# Fitting a nanobody around a helical valine

A valine on a helix, with an arginine beside it and another a turn away, forms the centre of this site on UPF0235 protein C7378_2053 from Terriglobia. The binder was a nanobody, numbered here sequentially along its chain. All structures and binding changes were computed by structure prediction, and none was measured.

Target sequence: MSRFKSAENSAELRARLVREGSLILEIKVIPRAPVSGVAERMANGALKIKVAAPPEKGKANDEVCAVLAEYLDVPKRNVEVMLGHTSHQKRVRVVI

Starting nanobody: EVQLVESGGGLVQAGGSLRLSCVASGITLKGRRVAWYRQPPGNERDWVATIYQDVAVEADSVKGRFTVSRDNAKNTLYLQMNSLEPEDTATYYCWDHRDKIWGQGTLVTVSS

Predicted structure:
Amino acid sequence: MSRFKSAENSAELRARLVREGSLILEIKVIPRAPVSGVAERMANGALKIKVAAPPEKGKANDEVCAVLAEYLDVPKRNVEVMLGHTSHQKRVRVVI
Amino acid sequence: EVQLVESGGGLVQAGGSLRLSCVASGITLKGRRVAWYRQPPGNERDWVATIYQDVAVEADSVKGRFTVSRDNAKNTLYLQMNSLEPEDTATYYCWDHRDKIWGQGTLVTVSS
């Protein structure tokens, strides 16, 4: 379990996902963090996500998908980085 | 053959309650995004409620009065309808988003 209030913070996104069947999320990655997880939801609606992986070579992408899958209670295979594969700013699609 | 079969509709007085059931065969509802829709007489089909995993969402027009749930052991989707109003009169359908299958519907009539 994350050290932040992930269940309360995720409720609106999970409800939108269930209503719409999909989400497109803007992600800001914080690499090389000691603990991975969703850190906060920014004012513009983007999610700040901490990962242990370094930013290079797409290693962070797999960890971002895993963090989001847990946060939204969906299978990891349902989470895909669409844009920003080598960037700290990523666009991620979730489909159910 | 995949089928969704609704039941539990009928005539009920305003203020009353009714529980609709949707029994699935040929598919397993667990892990699926499944929904209730309704079609009032002379109108288009409107979304009522959707459930996926343990998250249920209901349309604003029925929130607080209607509750969608699922019993995975019985492979059945439910819609509990409380505080019924004449405007809730409609044919109610269940819908499976994955295979895009409608049930045949069950009629609910709410009299004043």
């Amino acid at each position: 379990m994350s050290r932040f209030k992930s269940a309360e913070n995720s409720a609106e996104l999970r409800a939108r996902l269930v209503r719409e069947g999909s989400l497109i999320l803007e992600i800001k990655v914080i690499p090389r963090a000691p603990v991975s997880g969703v850190a906060e939801r920014m004012a513009n609606g983007a999610l700040k996500i901490k990962v242990a992986a370094p930013p290079e070579k797409g290693k962070a992408n797999d960890e971002v998908c895993a963090v989001l899958a847990e946060y939204l209670d969906v299978p990891k295979r349902n989470v895909e980085v669409m844009l920003g594969h080598t960037s700290h700013q990523k666009r991620v699609r979730v489909v159910i | 053959e995949v089928q969704l079969v609704e039941s539990g509709g009928g005539l009920v007085q305003a203020g009353g309650s009714l529980r609709l059931s949707c029994v699935a065969s040929g598919i397993t509802l667990k892990g699926r995004r499944v929904a209730w829709y309704r079609q009032p007489p002379g109108n288009e089909r409107d979304w009522v409620a959707t459930i996926y995993q343990d998250v249920a969402v209901e349309a604003d027009s029925v929130k607080g009065r209607f509750t969608v749930s699922r019993d995975n052991a019985k492979n059945t989707l439910y819609l509990q309808m409380n505080s019924l109003e004449p405007e809730d009169t409609a044919t109610y359908y269940c819908w499976d988003h994955r295979d895009k299958i409608w049930g045949q519907g069950t009629l609910v009539t709410v009299s004043s």

That valine, target V18, met nanobody T50, Y52, V55 and V57, all in CDR2. In CDR1, R33 hydrogen-bonded to the backbone of target V18 and R19 and lay against target G21 and I96. Framework W47 rested on target R19. CDR2 residue D54 formed a salt bridge with target R14, close to the like charge of target D73.

Every mutation was made in the nanobody, and each mutant was compared with the current lead, initially the starting sequence.

## CDR2 along the target helix

The first mutant combined V55I and V57Y, and its predicted affinity was far lower. V55 had fitted against target R14 and V18, and V57 against target A15, V18 and R19. The mutant had no reliable docked structure. Larger side chains may have crowded the helix, though either could have been responsible.

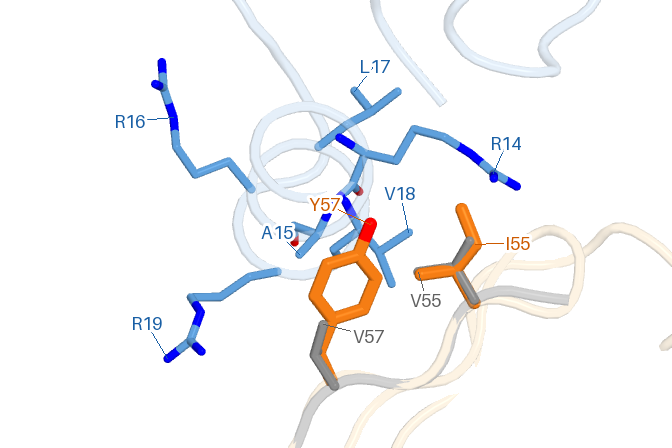
V55I and V57Y overlaid on the lead's pose near target R14, A15, V18 and R19, with old side chains gray, new ones orange and target residues blue. Throughout, dashed lines are the polar contacts of just the one model drawn; the description keeps to bonds found in a majority of the models.

D54E with V55T was predicted to be neutral, leaving the lead unchanged. The longer E54 lost the salt bridge to target R14 and found no stable partner. T55, shaped much like valine, kept the packing and added a hydrogen bond to R14, as did nanobody Q53. These bonds may have offset the missing ion pair.

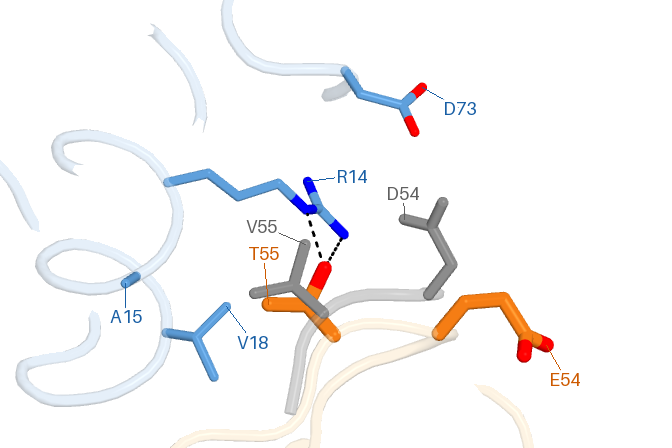
D54E and V55T with target R14, A15, V18 and D73.

Y52R together with V57T was predicted to weaken binding greatly. The Y52 ring had bridged target V18 and I96, and the mutant could not be placed with confidence. Both mutations brought polar groups to hydrophobic contacts, a plausible cost that could not be assigned to either alone.

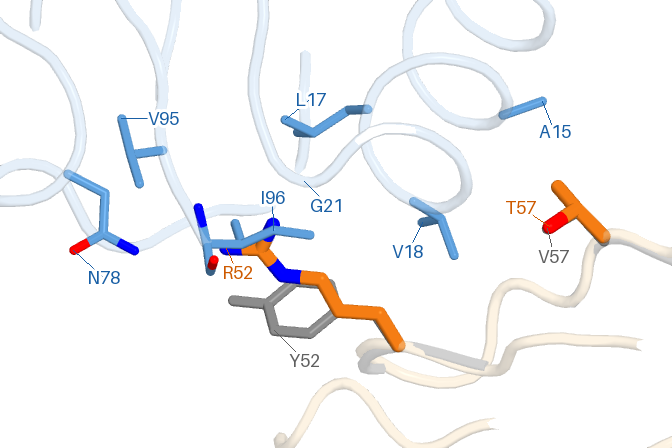
Y52R and V57T superimposed on the lead's pose, near target A15, V18 and I96.

## The helix end and the neighbouring loop

For R33Y plus D54S, predicted affinity fell sharply. No dependable binding mode emerged. Tyrosine cannot reproduce arginine's array of hydrogen-bond donors, which suits the free carbonyls at a helix end, and serine removed the charge that had paired with target R14.

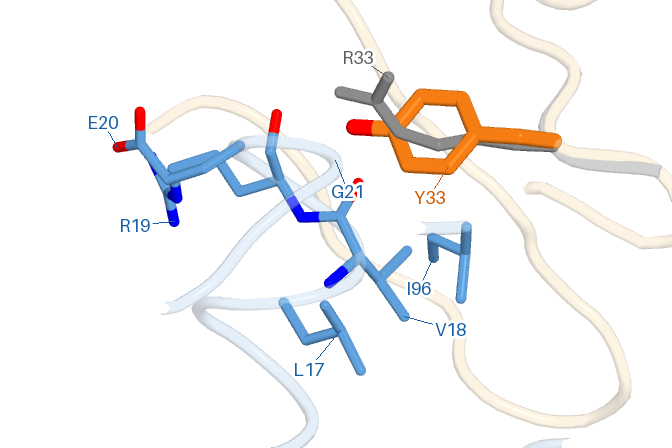
R33Y, laid onto the lead's pose, beside target V18, R19, G21 and I96.

Pairing V55L with E58N was predicted to be deleterious. L55 still reached target V18 but no longer lay against R14, while position 58 in CDR2 had no persistent target contact before or after. Leucine branches farther from the backbone than valine and perhaps fitted less well, although E58N may have contributed.

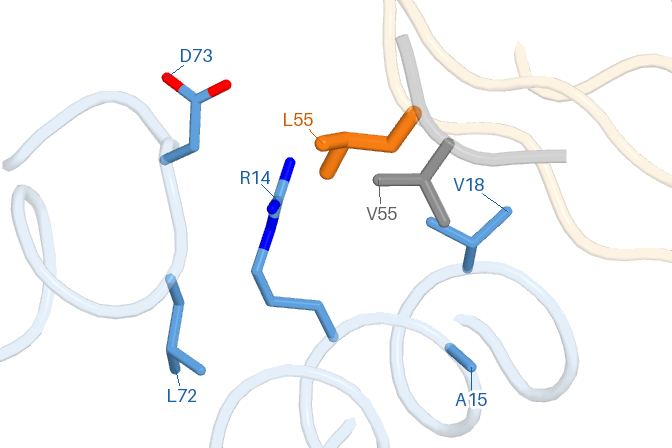
V55L among target R14, A15, V18 and D73.

R33Y and Q53I together gave a much lower predicted affinity. The docking was again uncertain. Q53 had only grazed target D73, so the loss of R33's backbone bonds, shared with the earlier R33Y mutant, seemed the likelier cause.

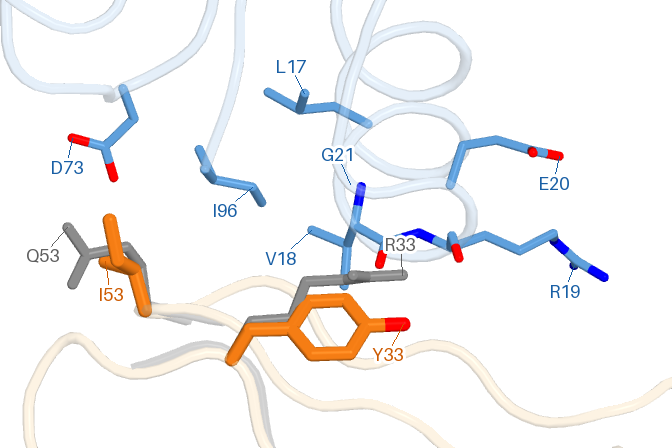
R33Y and Q53I overlaid on the lead's pose, with target V18, R19, G21, D73 and I96.

The combination of I51T and Q53H was predicted to strengthen binding, and it became the current lead. Where glutamine had merely brushed target D73, H53 settled against it and hydrogen-bonded to both its side chain and its backbone. Histidine offers hydrogen-bonding nitrogens on a rigid ring, a good match for an acidic loop. Position 51 remained marginal to target V18, so the contacts pointed to H53, but neither mutation was tested alone.

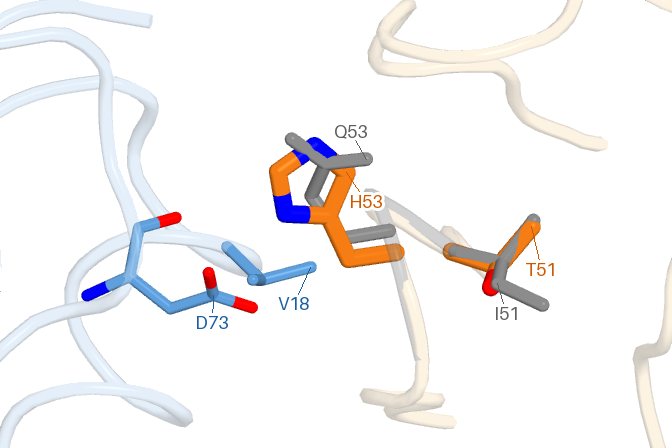
I51T and Q53H with target V18 and D73.

## Around the target's valine and C-terminal isoleucine

Y52I was predicted to be strongly deleterious. Without the ring spanning target V18 and I96, no convincing complex formed in the model. Isoleucine is hydrophobic too, so tyrosine's reach and flat shape probably mattered.

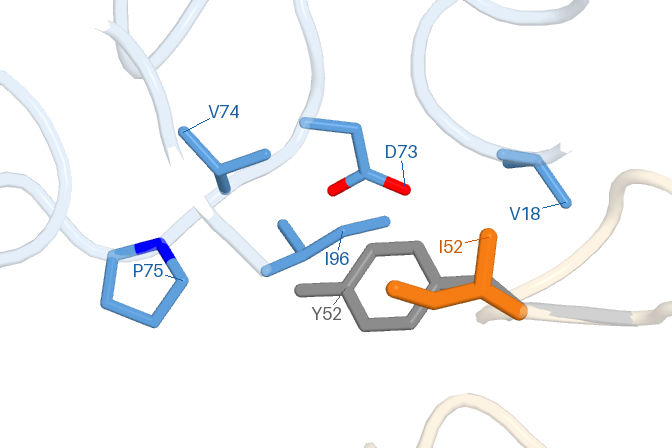
Y52I placed on the lead's pose, near target V18, D73, V74 and I96.

With R33P and Y52S, predicted affinity was far lower. The pose became unreliable. Proline has no donor for the target backbone and serine is too short to span V18 and I96, so either could have sufficed.

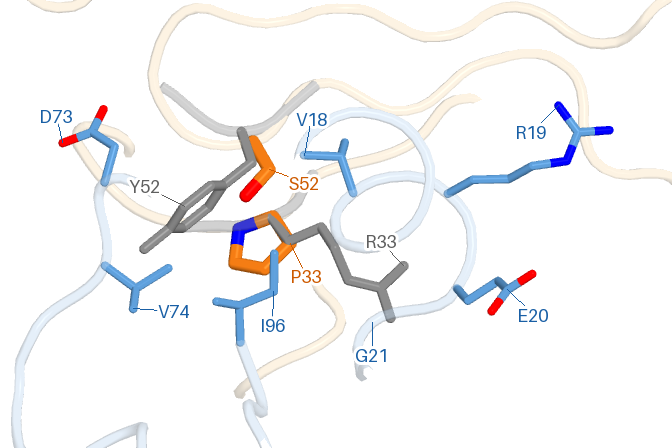
R33P and Y52S superimposed on the lead's pose, with target V18, R19, G21 and I96.

Y52N was predicted to weaken binding severely. This mutant also lacked a trustworthy pose. A small polar amide presumably could not cover the hydrophobic surface of target V18 and I96.

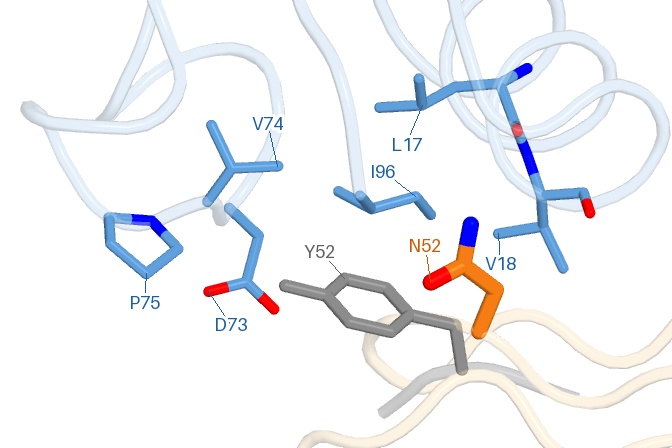
Y52N overlaid on the lead's pose, beside target V18, V74 and I96.

R33K lowered predicted affinity by a large margin. K33 still touched target I96 but lost the backbone hydrogen bonds to V18 and R19 and the contact with G21. Because the positive charge was retained, this single mutation suggested that the site needed the geometry of arginine's flat guanidinium group.

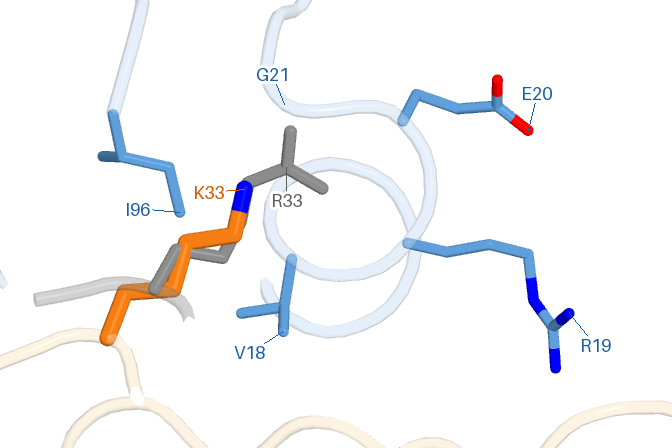
R33K with target V18, R19, G21 and I96.

## CDR3 and the surroundings of the contact residues

H97F, in CDR3, was predicted to be beneficial and was carried forward into the current lead. Neither histidine nor phenylalanine made a lasting target contact, so the interface did not explain the gain. An effect on the nanobody's own packing was one possibility.

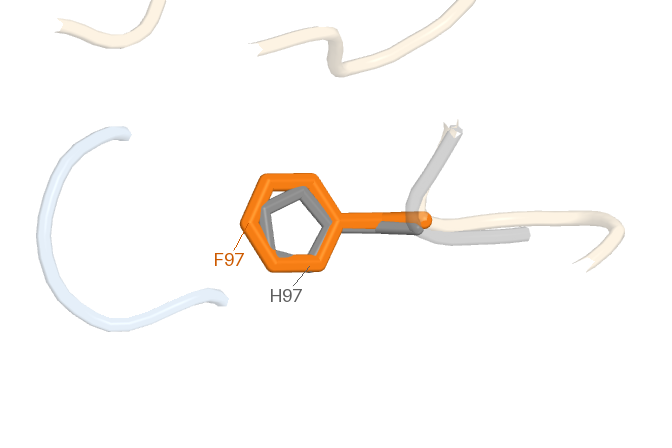
H97F, with no target residue near enough to draw.

After T51S, predicted affinity dropped steeply. Both side chains only skimmed target V18, yet nanobody R33 lost its packing on target G21, and H53 its packing on target D73. Threonine and the original isoleucine are both branched at the beta carbon, unlike serine, and that branch may have braced the contact loops.

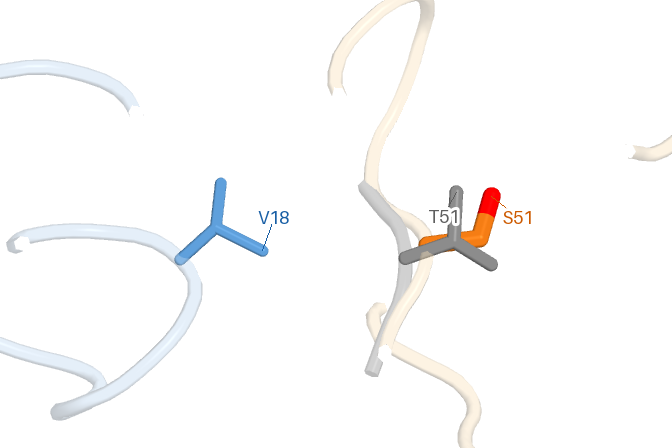
T51S and target V18.

D99E left predicted affinity essentially unchanged and was not kept. This CDR3 position had no steady target partner with either acid. Nanobody W47 lost its contact with target R19, apparently at little cost.

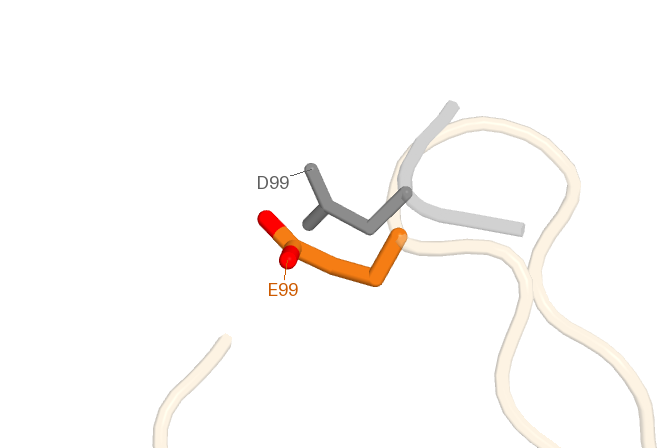
D99E, with no target residue close enough to show.

Y52W was predicted to weaken binding substantially. Tryptophan kept the contacts with target V18 and I96 and also reached V74, but neighbouring H53 lost its hydrogen bonds and packing with target D73. The larger ring may have displaced H53, trading polar anchoring for extra hydrophobic contact.

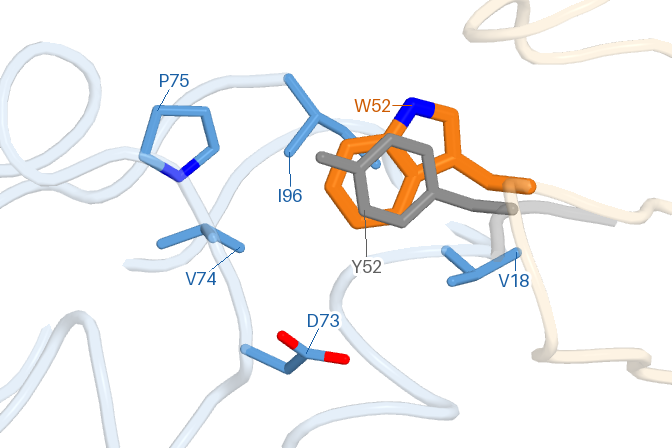
Y52W among target V18, D73, V74 and I96.

For V34N with A56T, predicted affinity was higher, and this mutant became the current lead. Neither position 34 in CDR1 nor 56 in CDR2 engaged the target consistently, before or after. However, Y52 now reached target V74 while H53 kept hold of D73. A subtle loop adjustment could explain this, though the two mutations' roles were not separated.

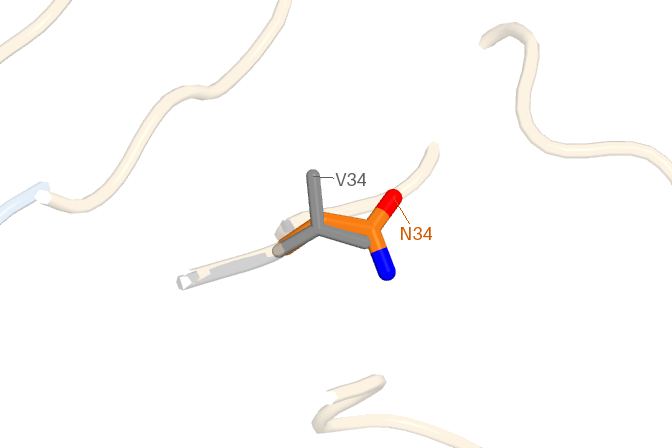
V34N, with no target residue within drawing range.

## The assembled interface

The best design carried V34N, I51T, Q53H, A56T and H97F. Its predicted affinity was far higher than that of the starting nanobody, and its interface was modelled with confidence.

Final nanobody: EVQLVESGGGLVQAGGSLRLSCVASGITLKGRRNAWYRQPPGNERDWVATTYHDVTVEADSVKGRFTVSRDNAKNTLYLQMNSLEPEDTATYYCWDFRDKIWGQGTLVTVSS

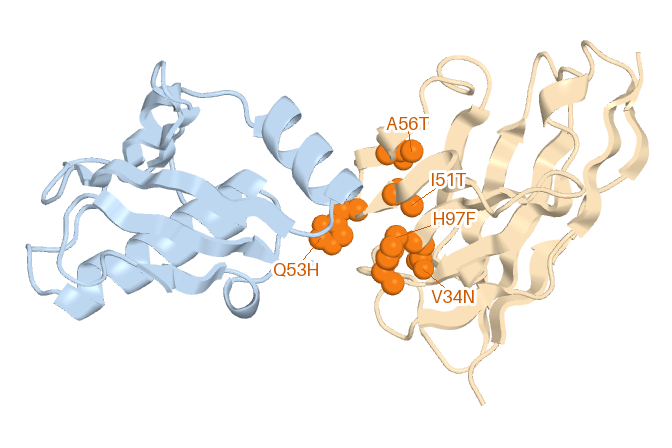
The final complex, with the target pale blue, the nanobody pale orange and the side chains that differ from the start as orange spheres.

## What the predictions favor

The predictions favored arginine at nanobody position 33, bonding to the backbone of target V18 and R19, and tyrosine at 52, covering target V18, V74 and I96. Every mutant that replaced either fared much worse, even with lysine or tryptophan. Histidine at 53 suited target D73, and compact valines at 55 and 57 suited the helix, alongside T50 and W47. Target R14 accepted either a salt bridge from D54 or hydrogen bonds from nearby polar side chains.

Behind the contacts, the models preferred a branched residue at 51, phenylalanine at 97, and N34 paired with T56. They argued against serine at 51, against extra contact gained at the expense of the bonds to target D73 and, less certainly, against added bulk at 55 and 57.